User: The target is tRNA pseudouridine synthase C from Oceanospirillales.

Target sequence: MNQHAELNQLLVKLEAEMRAWSLWSATPPSASALQSTQPFCIDTLSFWEWVQWLMLPRFKQMIELKQRLPQGSNITPMAEEVILNAKIKSDKLIDYFSALDQLLSKSH

Starting minibinder: NEDGPLTPASKENAIWILILQVRKHARLIRRLRRELRRAGGEDREDIARRIIRLARARRQIARILIRVLRQ

The predicted pose of the binder on its target:
Amino acid sequence: MNQHAELNQLLVKLEAEMRAWSLWSATPPSASALQSTQPFCIDTLSFWEWVQWLMLPRFKQMIELKQRLPQGSNITPMAEEVILNAKIKSDKLIDYFSALDQLLSKSH
Amino acid sequence: NEDGPLTPASKENAIWILILQVRKHARLIRRLRRELRRAGGEDREDIARRIIRLARARRQIARILIRVLRQ
């Protein structure tokens, strides 16, 4: 399975698990929160809003346009911290973020 | 094909993903450092280990970001 196909499967699984835990929102963040390109304004989004509205769409765009993916990622420690503090007892979410980091850290 | 040169759009998307990771880690580390000041006993050691893990992750991401920016 190529890297883009593996990524797509992970994004589908991640979305499904986020929906199962009520971490997926039908309501987008405010226009001001989304329009900022400055690093400080990124702070207006929660971790889950950042995943849903910025990270996932950018990965999906890269797949659609057959763009080369970033070489390397290490989001898992942050994801673990957020999940622990929110007391989310999903046994899959951390695994999906770990698989994402592993996929992007392979040389392809 | 899979090792072709980065297009401007591909570079922009990679930069965005990596910058967001760096900034989110930095904010979480700052929050944990504040919590460390209030913690006692074994909680202090646990918080310190979490800070170290996050700081290592942020450094790795920053190195990747610099590499992407230089392409």

All structures and binding effects here are predictions rather than measurements, so they may be mistaken. What does Ser10→Glu do in the binder?

Model: This replacement is computed to be strongly favorable. Ser10, in the binder's first helix, rests against target Gln67 and hydrogen bonds to the backbone of target Arg68. Glutamate keeps that bond, lies against Arg68 and forms a salt bridge with it. Pairing opposite charges probably explains the gain, although contacts also shift farther along the helix. Glu10 is carried forward.

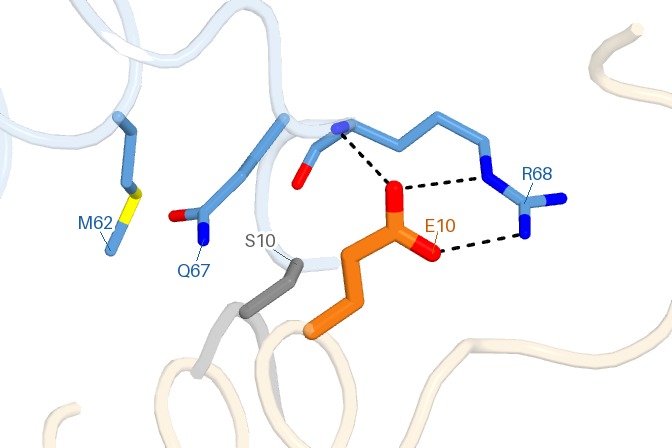
Ser10→Glu with target Met62, Gln67 and Arg68, showing the old side chain in gray, the new one in orange and target residues in blue. Here and below, any dashes link polar atoms that lie close in one sampled model; some don't hold up in repeat predictions, and the text doesn't count them.

User: What about Ile17→Tyr in the same helix?

Model: It scores above the best design so far and is kept. Isoleucine touches only target Phe59, whereas tyrosine also reaches Trp50, Met55, Pro70, Ser73 and Leu104, and hydrogen bonds to Ser73. The larger ring seems to fill a mostly hydrophobic pocket. Nearby, binder Gln21 trades its hydrogen bond to target Ser73 for one to the Gly72 backbone.

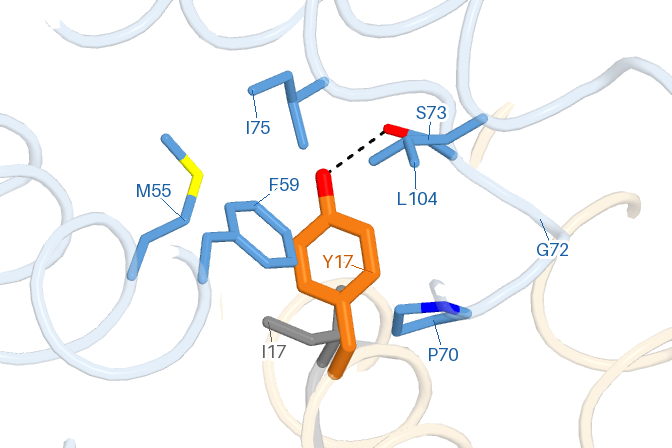
Ile17→Tyr among target Met55, Phe59, Pro70, Ser73 and Leu104.

User: And Tyr17→Phe?

Model: The result is about level, so tyrosine stays. Phenylalanine loses the hydrogen bond to target Ser73 but keeps the same packing partners and adds Ile75. This suggests that the ring matters more than the hydroxyl.

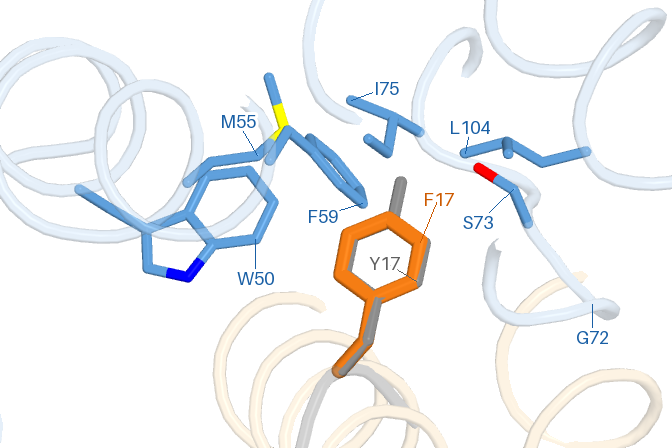
Tyr17→Phe with target Trp50, Phe59, Ser73 and Ile75.

User: How does Arg23→Ala fare?

Model: It is computed to be neutral and is not adopted. Arg23, in the first helix, lies against target Pro39 and Ile42 and forms a salt bridge with Asp43. Alanine retains only the Ile42 contact, so this particular charge pair appears dispensable.

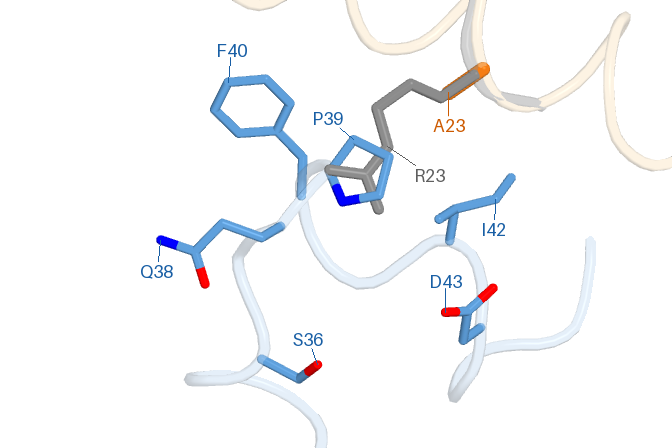
Arg23→Ala beside target Pro39, Ile42 and Asp43.

User: What happens with Leu54→Tyr/Ile61→Gln?

Model: The pair scores far below the best design so far and is dropped. In the binder's second helix, Leu54 covers target Pro77 and Met78, while Ile61 meets target Ser73 and Asn74. The variant has no reliable placement on the target, so its contacts are unknown. Extra bulk at 54 or lost hydrophobic packing at 61 could be responsible, but this step cannot separate them.

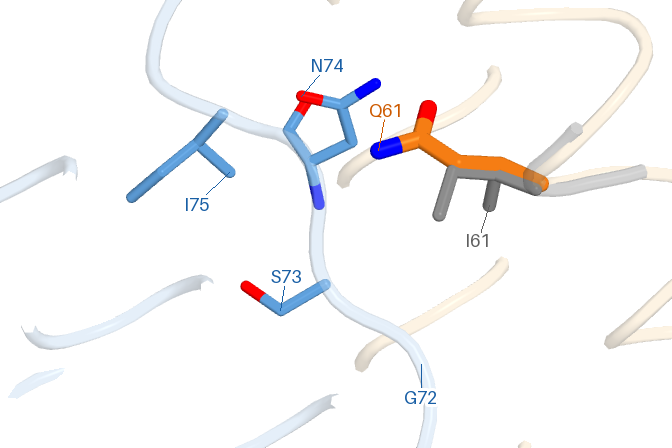
Ile61→Gln, overlaid on the earlier design's pose, near target Gly72, Ser73 and Asn74.

User: What does Arg50→Asn do?

Model: It is computed to be strongly unfavorable, so arginine stays. Arg50 reaches from the second helix to form a salt bridge with target Glu81. With asparagine, the binding arrangement becomes uncertain. A short, neutral side chain presumably cannot replace this charge pair, which seems to matter far more than the one at binder position 23.

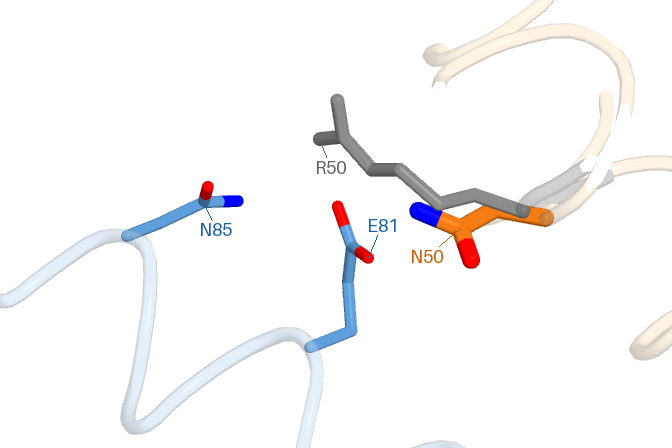
Arg50→Asn, superimposed on the earlier pose, with target Glu81 and Asn85.

User: How about Leu28→Glu/Arg53→Tyr?

Model: This step lands far below the best design so far, and neither replacement is kept. Leu28, in the first helix, touches target Met78 and Glu81, while Arg53, in the second, pairs with target Glu80. No dependable pose emerges for the variant. Putting a negative charge beside an acidic patch and removing a positive one could each hurt, though their shares are unknown.

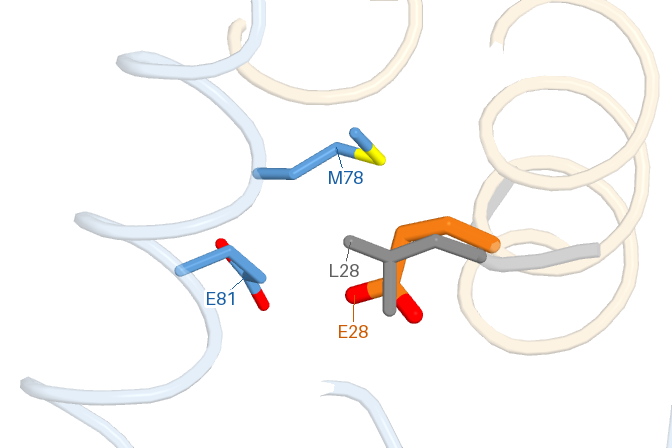
Leu28→Glu, laid onto the earlier pose, beside target Met78 and Glu81.

User: And Asn13→Ile/Arg53→Leu?

Model: Together they are computed to be highly unfavorable and are discarded. Asn13, in the first helix, hydrogen bonds to target Arg58 and Gln67 and touches Met62. The new hydrophobic side chains can supply neither those bonds nor the salt bridge to target Glu80. Either loss might explain the result, but the modelled complex is too uncertain to inspect.

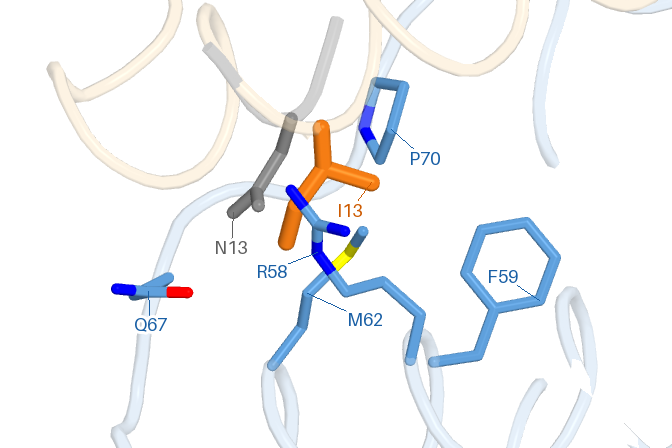
Asn13→Ile, overlaid on the earlier pose, with target Arg58, Met62 and Gln67.

User: What comes of Glu2→Ala?

Model: It scores about the same, so Glu2 remains. In the binder's opening loop, glutamate only grazes target Arg68. Alanine settles against that residue and hydrogen bonds to it through its own backbone, while binder Arg23 loses its salt bridge to target Asp43.

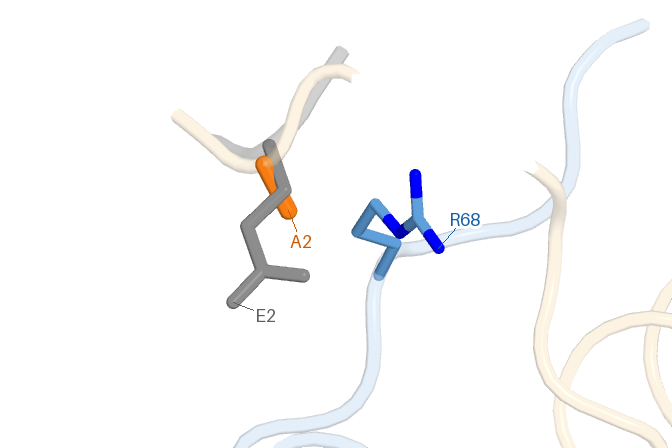
Glu2→Ala next to target Arg68.

User: How does Ile19→Ala/Leu54→His compare?

Model: This pair is computed to be favorable, and both replacements are carried forward. Ile19, in the first helix, has no consistent target contact, whereas alanine meets target Phe40. At binder position 54, histidine keeps leucine's contact with target Pro77, gives up Met78 and hydrogen bonds to Glu81. Elsewhere, binder Gln21 gains packing against target Ser73 and Met78, while binder Tyr17 loses target Met55. A closer fit at Phe40 or a polar partner for Glu81 could help, but neither replacement is tested alone.

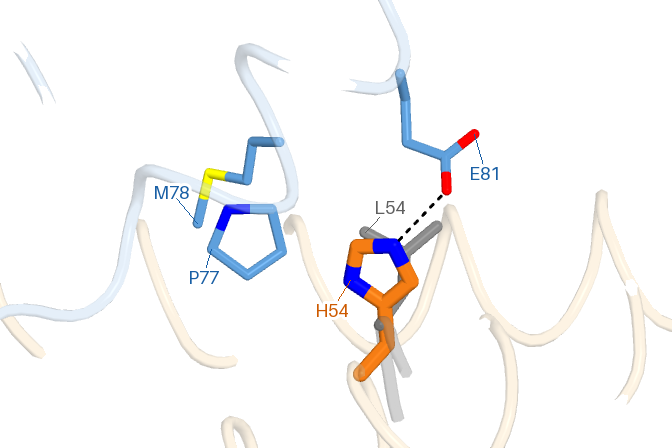
Leu54→His with target Pro77, Met78 and Glu81.

User: What about Glu12→Tyr?

Model: It comes out even with the best design so far and is not kept. Both side chains, early in the first helix, only brush target Arg58. Binder Tyr17 regains target Met55, and binder Asn13 loses its hydrogen bond to Arg58, with no evident net effect.

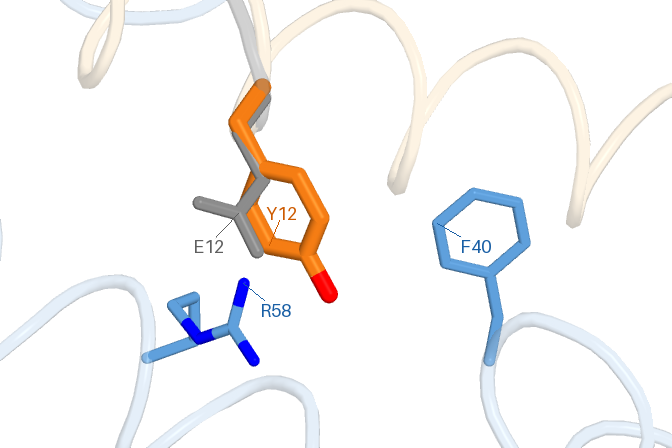
Glu12→Tyr near target Phe40 and Arg58.

User: What is the effect of Gln21→Lys?

Model: The variant scores far below the best design so far, so glutamine stays. From the first helix, Gln21 hydrogen bonds to the backbone of target Gly72 and Asn74 and nestles against Ser73, Ile75 and Met78. The lysine variant cannot be placed with confidence. An amide can both donate and accept hydrogen bonds, whereas lysine's side chain only donates and would probably bring an unpaired charge into this snug site.

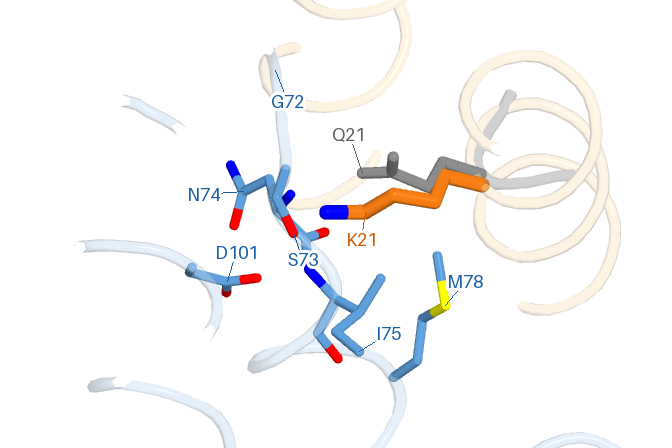
Gln21→Lys, superimposed on the earlier pose, among target Gly72, Ser73, Asn74, Ile75 and Met78.

User: And Ala57→Gln?

Model: This replacement is computed to be unfavorable and is dropped. Ala57, in the second helix, sits against target Asn74. Glutamine keeps that contact and adds target Pro77, which binder His25 stops touching. The contacts do not clearly explain the decline, though the longer side chain may crowd its neighbors.

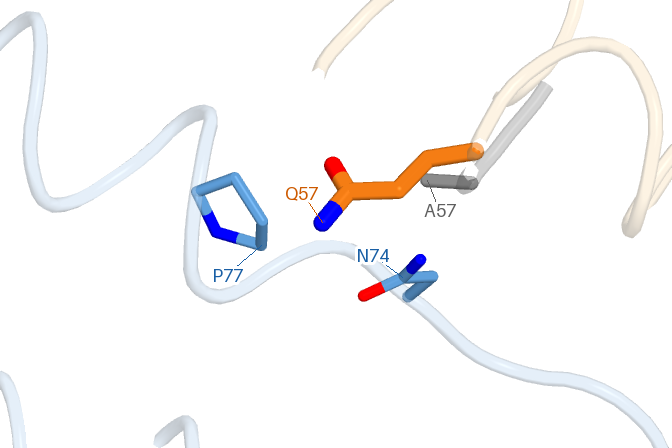
Ala57→Gln beside target Asn74 and Pro77.

User: What does Glu12→Asp/Arg23→Tyr give?

Model: The computed outcome is essentially unchanged, and neither is adopted. Aspartate, like glutamate, hardly reaches target Arg58. Binder Arg23 now touches target Phe40, and tyrosine extends this to Pro39. Meanwhile, binder Tyr17 loses its packing against target Trp50, as does binder Arg27 against target Asp43.

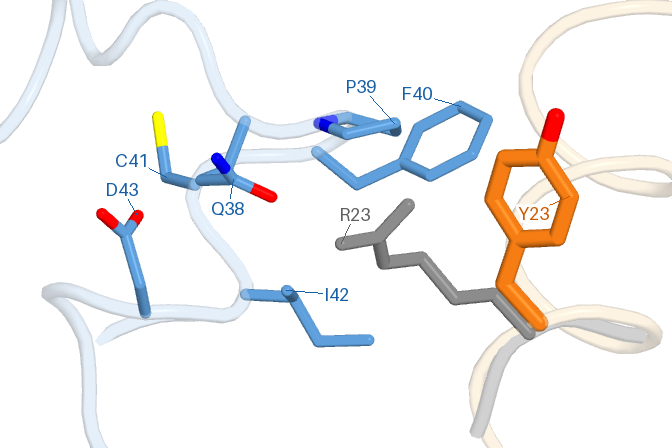
Arg23→Tyr with target Pro39, Phe40, Ile42 and Asp43.

User: How does Glu12→Arg fare?

Model: It scores on a par with the best design so far, so Glu12 stays. The faint contact with target Arg58 fades, binder Ala19 loses target Phe40, and binder Arg27 gains a hydrogen bond to the backbone of target Asp43. Tolerance of even a charge reversal suggests that position 12 is peripheral.

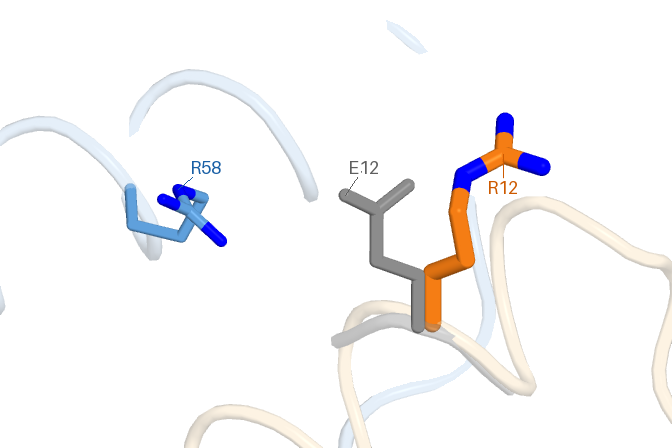
Glu12→Arg near target Arg58.

User: What about Asp3→Glu/Leu6→Phe?

Model: This step is computed to be neutral and is not carried forward. Both positions lie in the binder's opening loop and barely reach target Arg68. Glu3 remains marginal, while Phe6 leans against Arg68, and binder Tyr17 loses its contact with target Trp50. The extra loop packing brings no apparent benefit.

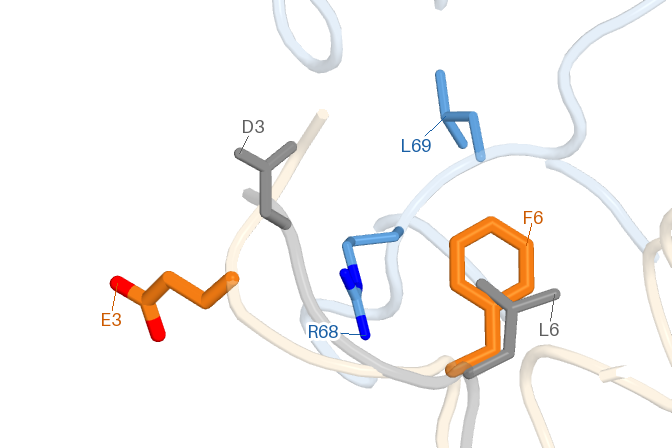
Asp3→Glu/Leu6→Phe beside target Arg68 and Leu69.

User: Which design is best overall?

Model: The one carrying Ser10→Glu/Ile17→Tyr/Ile19→Ala/Leu54→His. It scores far above the start, and its interface is predicted with confidence.

Its sequence: NEDGPLTPAEKENAIWYLALQVRKHARLIRRLRRELRRAGGEDREDIARRIIRHARARRQIARILIRVLRQ

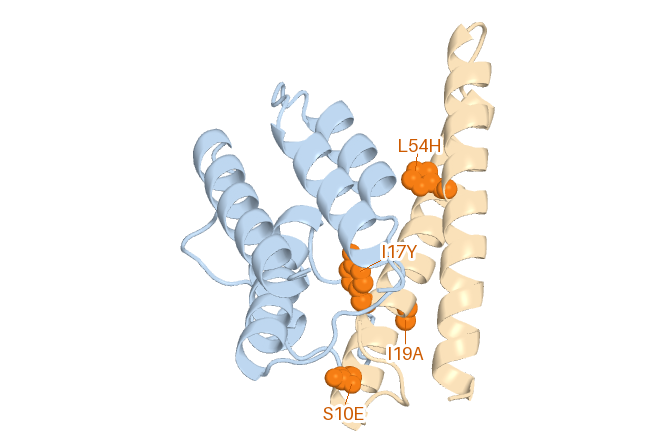
The whole final complex, with the target in pale blue, the binder in pale orange and side chains that differ from the start as orange spheres.

User: What does this target want from a binder?

Model: Along the binder's first helix, the predictions favor glutamate at 10 to pair with target Arg68, an aromatic ring at 17 for the pocket around target Trp50, Phe59 and Leu104, and glutamine at 21 to bond with the target backbone at Gly72 and Asn74. On the second helix, they favor arginine at 50 facing target Glu81 and a small residue at 57. Binder Ala19 and His54 are favored as a pair, while positions 2, 3, 6, 12 and 23 tolerate the replacements tried.

The predictions argue against lysine at 21, asparagine at 50 and glutamine at 57. Less directly, since the evidence comes from paired replacements, they support keeping the binder's polar Asn13, its hydrophobic Leu28 and Ile61, and its Arg53 opposite target Glu80, and avoiding tyrosine at 54. Near the target's acidic Glu80 and Glu81, they favor preserving positive charge and suggest caution about adding negative charge.